# An antibody Fv against a DUF4258 domain-containing protein

The starting design is an antibody Fv that sits across a strand-and-loop stretch of a DUF4258 domain-containing protein from Phycisphaerae. All structures and binding effects described here are inferred by computation, not observed.

Target: MNTNATRAHSTIRRCIEAERFRLSEHFAKRMDDRGLFWADVLAAIDAPTRFEPDGFDAASRARWIVEGPCADGAPIGIVCAIGRDDAGELTVFVTLYWER

Starting design: VH: EVQLVESGPALVKPTQTLTLTCSFSGFSLSTDGVGASWIRQPPGKALEWLALINYLDGKDYITYSSSLKTRLTISKDTSKSQVVLTMTNMDPVDTATYYCARLPLYTPSGGQDFDLWGRGTLVTVSS VL: QPVLTQPPSASGTPGQRVTISCSGSSSNIDYLNISWYQQVPGTAPKLLIYGNSKRASGVPDRFSGSKSATSASLAISGLQSEDEADYYCAAWYSEDELSMVFGGGTKLTVL

In silico complex, binder last:
């Protein structure tokens, strides 16, 4: 990972540790549809096999693609957006998919 | 069943205000991440992005082409499944085909761009 | 705002491979996600490639996209007569607000 990706990964992990994150309605729906739990998301974030920028959203937040193994080892992909509010940095979990 | 259709006047006089309506079906602009955009194309020329309205995190974000921002207004009416573009002070150089397009949340493999376009409507600004 | 520059035209014969380039006004486009649109004359644009290299649904695998630090490319292998169209690269960029830019377009002729 390059310097920007390393910084973004650290930010996402800090946001998770500080409970400074939010699941979009779409992300929560995708977890349910695929039988995935928060632990699966954390496993992929903790040991990513791919971590790349995914442009910007309409709130000018940088988006990132995180691919990695879920808790049982199956590969998943996650899209996150890094934003801010009055309390500081916030991570939004936007969507997920099976890596293939 | 998923469609966008542009409507509005075919002819506009210089200095008048153009109002275009994009009527859509088969999706909602109240779905998180989904947006609608206007793009135009003068005859024989390149595509030019005009405006976006995007529902994100419970609210609408609106953004415009910087060069045309003072002339553009985009709004939506979710009860009518419509997005409206208003462009003031029309000039013959604004003659173009105007498209509306959808910005969906994501494909199965990540983020994406305008995956669905209307067929466009030609607006001629006569001198 | 950034400018995306494309050659105004390209050509090839059926079965050949053609590439269309897209370069930024600054030399480095590493931070941009490039998309590609096909526009058959008289029709609306159609998304071919997004996220630099990902094919949109229903797009044949003979279309591929790639990006380097300085330019992006659309490649069409096994060129067919129906590939004759205008091709546009595009990118979202953010300064104060999100915005989009299209390239000038490339007219592809199939000889």
């Amino acid at each position: 990972m390059n310097t920007n990706a390393t910084r973004a990964h650290s930010t996402i992990r800090r946001c998770i540790e500080a409970e400074r994150f939010r699941l979009s309605e779409h992300f929560a729906k995708r977890m349910d549809d695929r039988g995935l739990f928060w632990a699966d998301v954390l496993a992929a974030i903790d040991a990513p096999t791919r971590f790349e920028p995914d442009g910007f959203d309409a709130a000018s937040r940088a988006r990132w693609i995180v691919e990695g193994p879920c808790a049982d080892g199956a590969p998943i992909g996650i899209v996150c957006a890094i934003g801010r509010d009055d309390a500081g940095e916030l991570t939004v979990f936007v969507t997920l998919y099976w890596e293939r | 069943e998923v469609q966008l259709v542009e409507s509005g006047p075919a002819l506009v006089k210089p200095t008048q205000t153009l109002t275009l309506t994009c009527s859509f079906s088969g999706f909602s602009l109240s779905t998180d991440g989904v947006g609608a955009s206007w793009i135009r194309q003068p005859p024989g020329k390149a595509l030019e992005w005009l405006a976006l309205i995007n529902y994100l995190d419970g609210k609408d974000y609106i953004t415009y082409s910087s060069s045309l921002k003072t002339r553009l207004t985009i709004s939506k009416d979710t009860s009518k499944s419509q997005v409206v573009l208003t462009m003031t002070n029309m000039d013959p150089v604004d003659t173009a085909t105007y498209y509306c397009a959808r910005l969906p949340l994501y494909t199965p493999s990540g983020g994406q761009d305008f995956d669905l376009w209307g067929r466009g409507t030609l607006v001629t600004v006569s001198s | 705002q950034p400018v995306l520059t494309q050659p105004p035209s390209a050509s090839g014969t059926p079965g050949q491979r053609v590439t269309i380039s897209c370069s930024g006004s600054s030399s480095n486009i590493d931070y941009l996600n490039i998309s590609w649109y096909q526009q058959v004359p008289g029709t609306a644009p159609k998304l071919l490639i997004y996220g630099n290299s990902k094919r949109a649904s229903g797009v044949p695998d003979r279309f591929s996209g790639s990006k380097s630090a300085t330019s992006a490319s659309l490649a069409i292998s096994g060129l067919q007569s129906e590939d004759e169209a205008d091709y546009y690269c595009a990118a979202w960029y953010s300064e104060d607000e999100l915005s989009m830019v299209f390239g000038g377009g490339t007219k592809l002729t199939v000889l």

Numbering runs sequentially along each chain, with antibody residues marked heavy or light. Heavy CDR-H2 and light CDR-L3 flank the target's Phe56–Ser60 segment, and heavy Asp57 forms salt bridges with target Arg22 and Arg61. CDR-H3 reaches target His26, Val94 and Thr95, while CDR-L1 meets target Asp54 and Gly55. Each step alters the best design so far, called the parent.

## CDR-H2 and the light-chain loops

Step 1 combines heavy Leu56→Ile and Asp57→Ser with light Asn33→Tyr and Lys54→Ile. In the parent, heavy Leu56 rests on target Asp57 and Ala58, light Asn33 hydrogen-bonds to target Asp54, and light Lys54 lies near the like-charged target Arg50. Predicted binding is greatly reduced, and no placement is reliable. Losing the salt bridges of heavy Asp57 may outweigh any relief of repulsion.

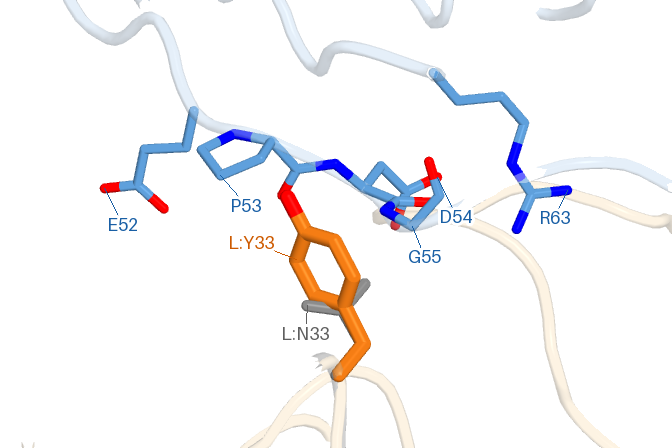
Light Asn33→Tyr, overlaid on the parent's pose near target Asp54 and Gly55, with the old side chain gray, the new one orange and target residues blue. In every panel, a dashed line is a polar contact in that particular model; a bond that most other predictions lack is treated as absent in the text.

Step 2 makes heavy Asp57→Leu, heavy Tyr61→Asn and light Asn33→Arg, replacing the salt-bridging acid, a ring lying on target Ala58 and Ala59, and the partner of target Asp54. The modelled interaction gets much weaker. The pose is uncertain, but leucine cannot pair with arginine charges, and asparagine offers the alanines little nonpolar surface.

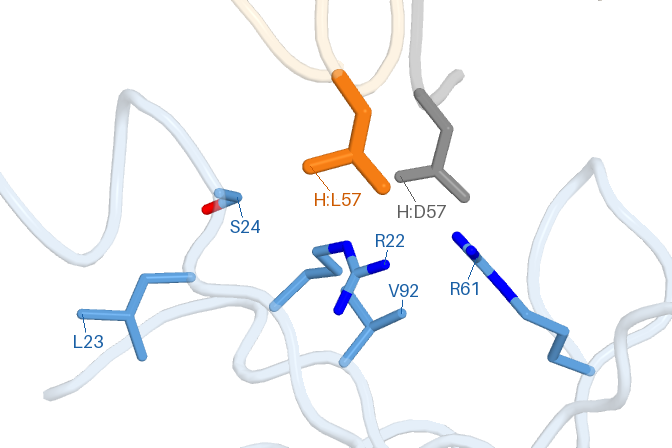
Heavy Asp57→Leu beside target Arg22 and Arg61.

Step 3 brings heavy Tyr61→Phe over the same alanines, light Lys54→Glu near target Arg50, and light Ser94→Leu, where serine touches target Phe56 and hydrogen-bonds to Ser60. The variant outperforms the parent in silico and replaces it. Heavy Phe61 keeps both alanine contacts, light Leu94 lies against target Phe56 and Ser60, and heavy Gln112 gains a hydrogen bond to target Arg63. Light Glu54 has no lasting partner. Better nonpolar packing and the removal of a repulsion may both contribute.

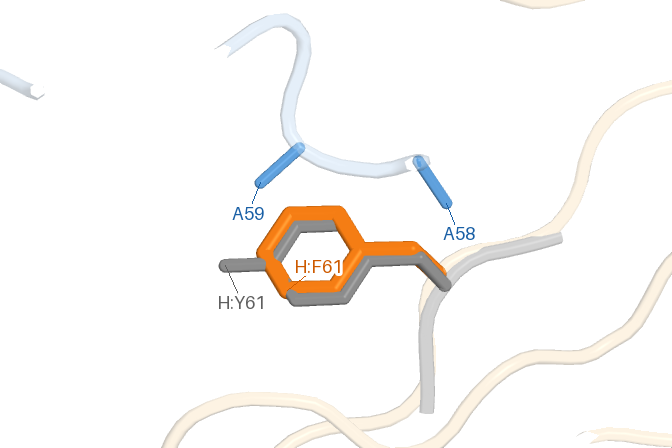
Heavy Tyr61→Phe with target Ala58 and Ala59.

## CDR-H3 and the neighbouring loops

Step 4 joins heavy Asp57→Ser to heavy Asp32→Gly, heavy Gly110→Asp and light Asp96→Ala. The last three positions only graze the target, at Ser24, around Asp54 and Arg63, and at Ser60, respectively. Predicted affinity decreases sharply, leaving no dependable pose. The missing salt bridges are again a possible cause.

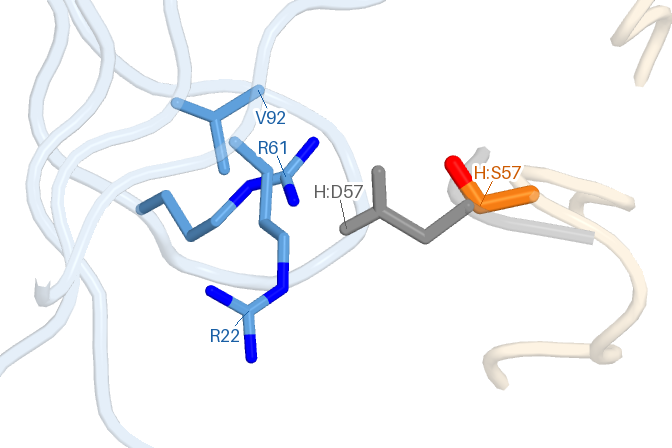
Heavy Asp57→Ser near target Arg22 and Arg61.

Step 5 is a single change, heavy Thr107→Asn, at a residue that brushes target Thr95. Predicted binding is essentially unchanged, and the parent stays. Asparagine finds no steady contact, and the bond from heavy Gln112 to target Arg63 disappears, suggesting that neither contact matters much.

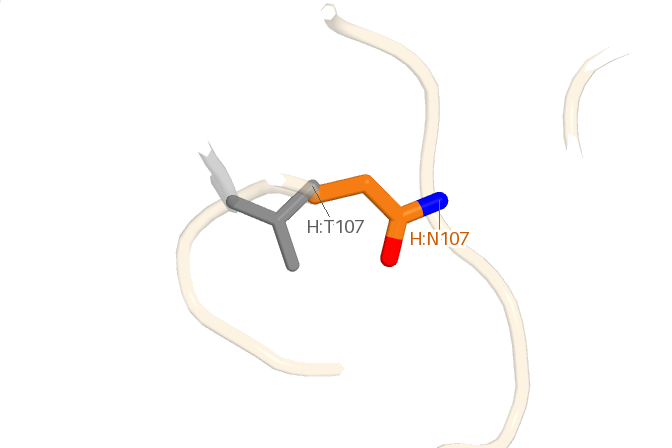
Heavy Thr107→Asn, with no target residue close enough to draw.

Step 6 makes heavy Leu56→Tyr and Tyr106→Gly with light Asn33→Gly and Leu94→Ala. Heavy Tyr106 lies on target His26, Val94 and Thr95, and the other three contact the target's Asp54–Ser60 stretch. The variant underperforms badly in silico and cannot be placed with confidence. Three side chains shrink at once, probably stripping away contact surface.

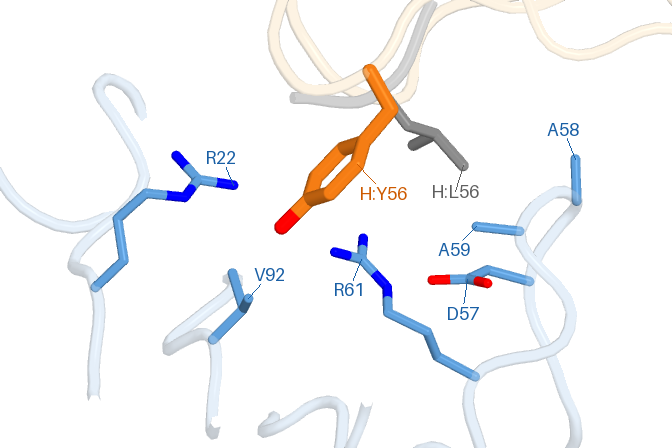
Heavy Leu56→Tyr, overlaid on the parent's pose near target Asp57 and Ala58.

Step 7 repeats heavy Tyr106→Gly and light Asn33→Gly and adds heavy Gln112→Asn, shortening the partner of target Arg63. Together they are expected to reduce affinity greatly. No clear pose emerges, and the two glycines may leave gaps and loosen their loops.

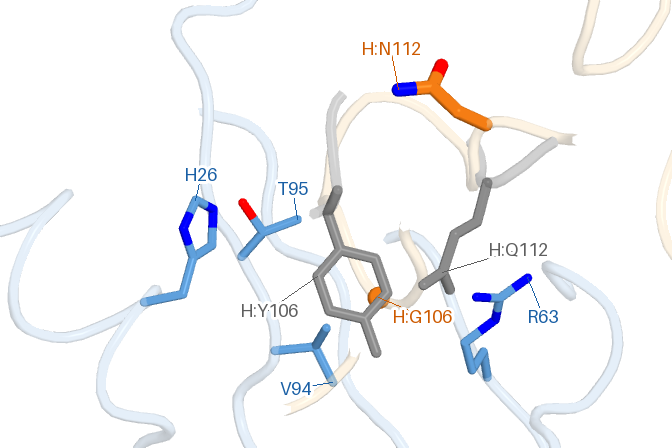
Heavy Tyr106→Gly and Gln112→Asn, overlaid on the parent's pose near target His26, Arg63, Val94 and Thr95.

## Around the target's Ala58 loop

Step 8 combines heavy Leu56→Lys and Phe61→Tyr with light Ser53→Asn and Leu98→Pro. Light Ser53 has no regular partner, whereas the other three surround target Ala58, with light Leu98 also covering target Phe56 and Asp57. The modelled interaction gets far weaker, and its geometry is unresolved. Losing both leucines plausibly dismantles the nonpolar cradle around this loop.

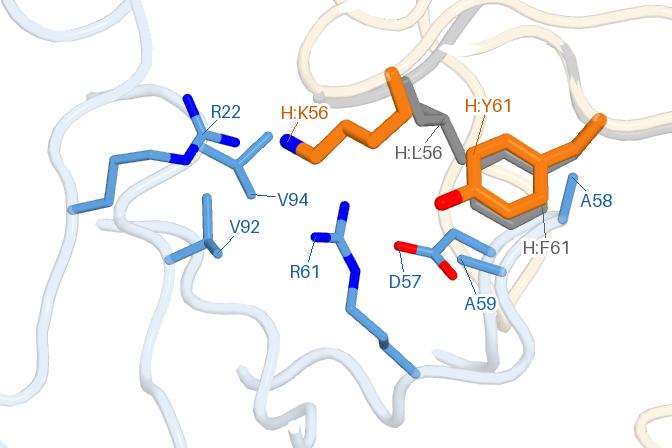
Heavy Leu56→Lys and Phe61→Tyr, overlaid on the parent's pose around target Ala58 and Ala59.

Step 9 changes three heavy residues: Asp57→Gly at the arginine pair, Phe61→Tyr at the alanines, and Pro108→Val, where proline skims target Tyr97. Predicted binding is much reduced, with no trustworthy pose. Since tyrosine already fits position 61 in the starting design, the lost acid is a likelier cause.

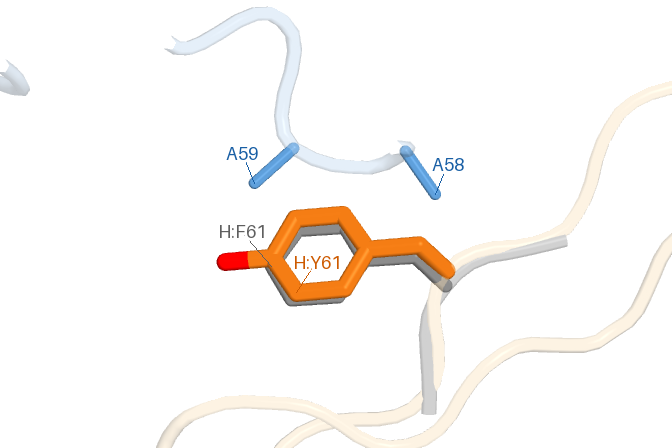
Heavy Phe61→Tyr, overlaid on the parent's pose beside target Ala58 and Ala59.

Step 10 trims heavy Leu105→Val and Tyr106→Gly, both in contact with target His26, and light Leu94→Ala, beside target Phe56. Predicted affinity decreases. The placement is doubtful, but the smaller side chains probably cover less of both rings.

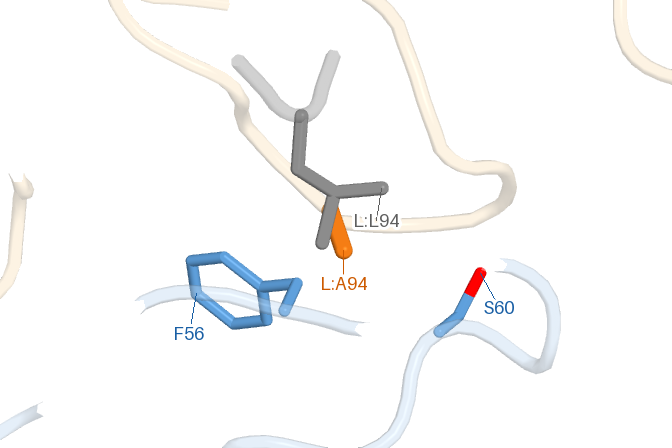
Light Leu94→Ala beside target Phe56 and Ser60.

## The target's arginine pair

Step 11 makes only heavy Asp57→Tyr, exchanging the partner of target Arg22 and Arg61 for an aromatic ring. The variant underperforms by a wide margin in silico and has no settled pose. This change alone is enough for a large predicted loss. Because the variants carrying serine, leucine and glycine also fare badly, missing charge is a more consistent explanation than bulk.

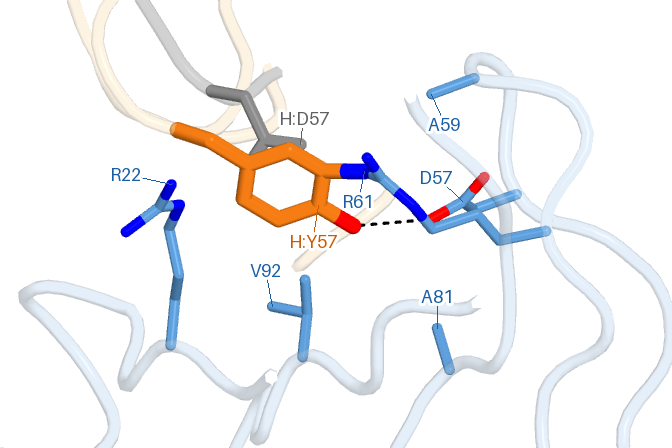
Heavy Asp57→Tyr near target Arg22 and Arg61.

Step 12 repeats heavy Asp57→Tyr alongside heavy Leu105→Lys, Tyr106→Asn and Gly110→Glu, at positions facing target His26, Val94 and, loosely, Arg63. Predicted binding is again greatly reduced, with the pose undetermined. The tyrosine could account for this, so little can be inferred about its companions.

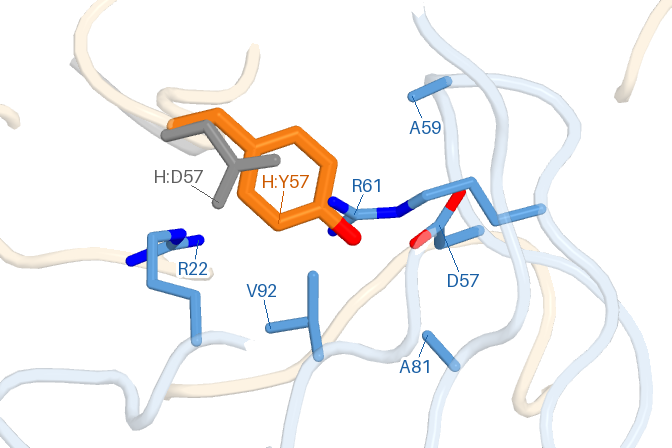
Heavy Asp57→Tyr, overlaid on the parent's pose by target Arg22, Arg61 and Val92.

## CDR-H3 and the target's Tyr97

Step 13 makes heavy Phe61→Tyr, Pro108→Arg and Gln112→Asn, plus light Asp96→Val. The old residues respectively cover the target's alanines, skim its Tyr97, hydrogen-bond to its Arg63 and graze its Ser60. Predicted affinity increases, and this variant becomes the parent.

Heavy Arg108 now lies against target Tyr97, and heavy Tyr61 retains the alanines. Heavy Asn112 only brushes target Arg63, which bonds instead to the backbone of heavy Gly110. Light Val96 makes no persistent contact, while light Tyr31 gains packing and a hydrogen bond with target Asn4. Arginine's long, flat-ended side chain suits an aromatic neighbour and may help, although no change is isolated.

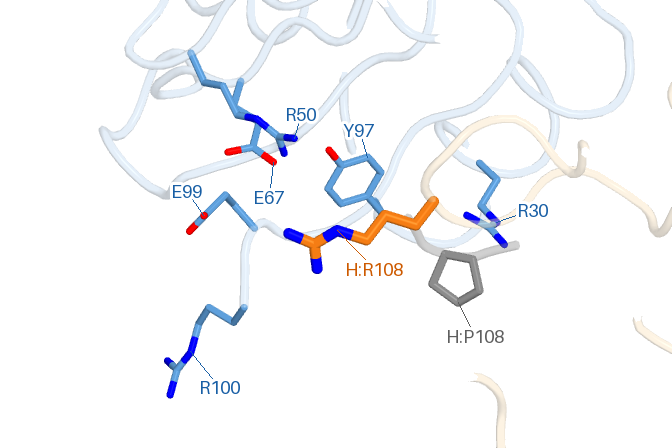
Heavy Pro108→Arg with target Tyr97, Glu67 and Glu99.

Step 14 introduces heavy Leu56→Asp, Arg108→Val and Ser109→Gln with light Leu94→Met. Heavy Ser109 is in slight contact with target Asp54, and the others rest on target Asp57, Ala58, Tyr97 and Phe56. The modelled interaction gets much weaker, and no arrangement is convincing. An acid beside target Asp57 may be repelled, and valine has less reach toward target Tyr97.

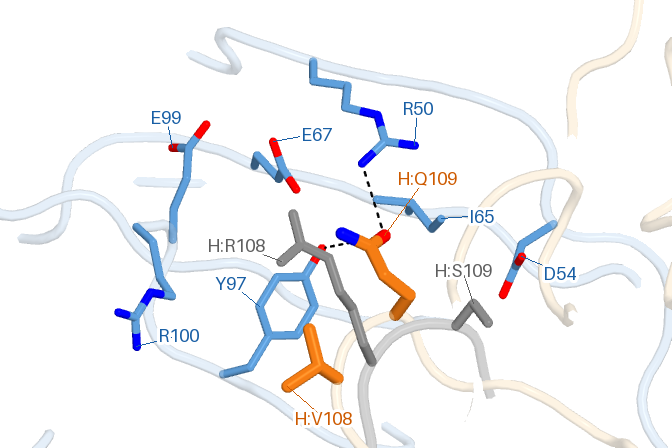
Heavy Arg108→Val and Ser109→Gln near target Tyr97 and Asp54.

Step 15 makes heavy Tyr106→Gly, Arg108→Pro and Ser109→Gly, at residues touching target Val94 and Thr95, Tyr97, and Asp54, respectively. The combination is expected to reduce affinity. Proline still packs against target Tyr97, but the glycines make only glancing contacts, and heavy Gly110 loses its backbone bond to target Arg63. A more flexible loop without its tyrosine ring may explain the decline.

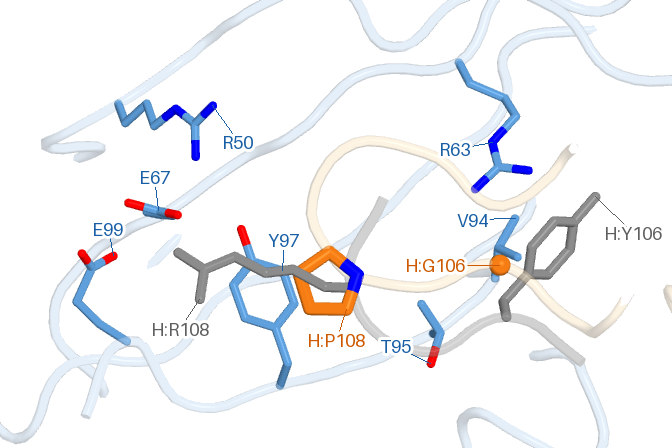
Heavy Arg108→Pro and Tyr106→Gly with target Val94, Thr95 and Tyr97.

## CDR-L1 and the target's Pro53–Phe56 strand

Step 16 combines light Tyr31→Arg, where tyrosine contacts target Asn4 and Pro53, with heavy Leu56→Ser, Tyr61→Lys and Leu105→Thr, which replace packing on the target's Ala58 loop and His26. Predicted binding is greatly reduced. Light Arg31 touches target Asn4 and forms a backbone hydrogen bond with Gly55, and the heavy Ser109 backbone bonds to target Arg63. However, all three new heavy side chains lose most or all of the old contacts, and light Asn33 loses a bond to the target's Asp54 backbone. The added bonds apparently cannot repay the lost packing.

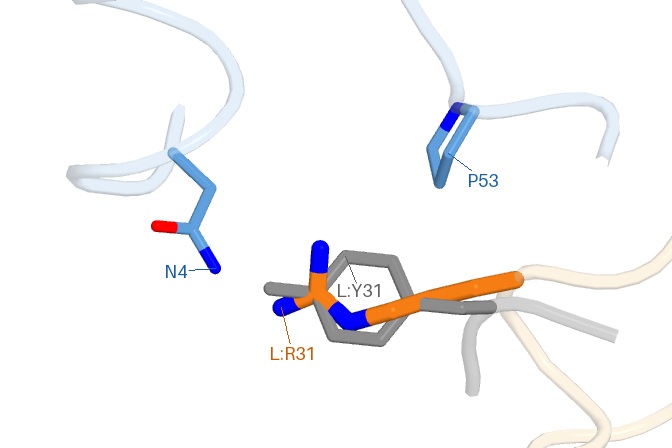
Light Tyr31→Arg with target Asn4 and Pro53.

Step 17 makes light Asn33→Pro alone, replacing a residue that hydrogen-bonds to both the side chain and backbone of target Asp54. The variant outperforms the parent in silico and is kept. Proline packs against target Asp54 and Gly55, and light Leu32 gains contact with target Phe56, while light Tyr31 lets go of target Asn4. Proline may hold the loop in a shape that fits this strand, something the earlier tyrosine, arginine and glycine would not enforce.

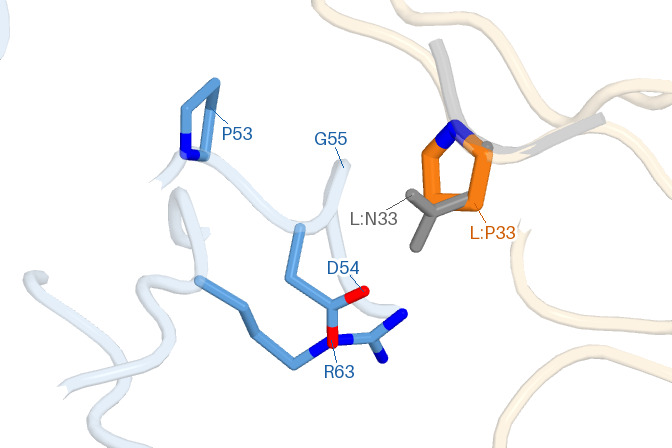
Light Asn33→Pro with target Asp54 and Gly55.

## What the predictions favor

The best design comes from step 17. It carries heavy Pro108→Arg and Gln112→Asn and light Asn33→Pro, Lys54→Glu, Ser94→Leu and Asp96→Val. It far outperforms the starting design in silico, although its modelled interface is only moderately confident.

Final design: VH: EVQLVESGPALVKPTQTLTLTCSFSGFSLSTDGVGASWIRQPPGKALEWLALINYLDGKDYITYSSSLKTRLTISKDTSKSQVVLTMTNMDPVDTATYYCARLPLYTRSGGNDFDLWGRGTLVTVSS VL: QPVLTQPPSASGTPGQRVTISCSGSSSNIDYLPISWYQQVPGTAPKLLIYGNSERASGVPDRFSGSKSATSASLAISGLQSEDEADYYCAAWYLEVELSMVFGGGTKLTVL

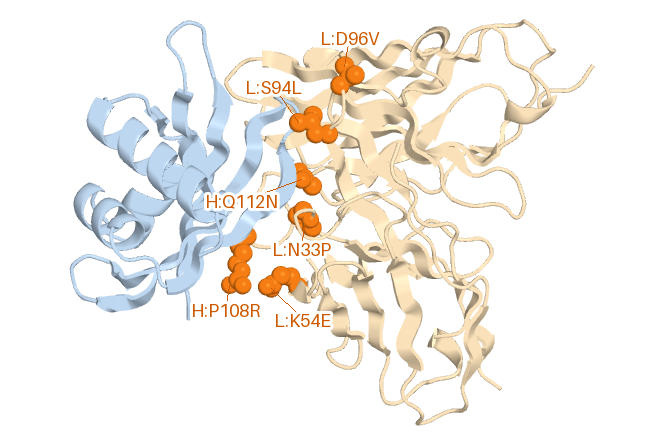
The final complex, with the target pale blue, the binder pale orange and side chains that differ from the start as orange spheres.

The predictions favor an acid at heavy 57, which in the final model pairs with target Arg61. They also favor nonpolar cover for the target's Phe56–Ala59 segment: leucines at heavy 56 and light 32, 94 and 98, and tyrosine or phenylalanine at heavy 61. Proline at light 33 suits the adjoining strand. In CDR-H3, the favored combination sets heavy Leu105 against target His26 and heavy Arg108 against target Tyr97, while heavy Asn112 hydrogen-bonds to target Arg63 and the Phe56 backbone.

The changes to avoid are removing the acid at heavy 57 and shrinking the packing residues or making them polar, though most evidence on packing comes from combined changes. Heavy Tyr106 is also worth keeping: it is not among the final model's main contacts, but every variant lacking it underperforms in silico.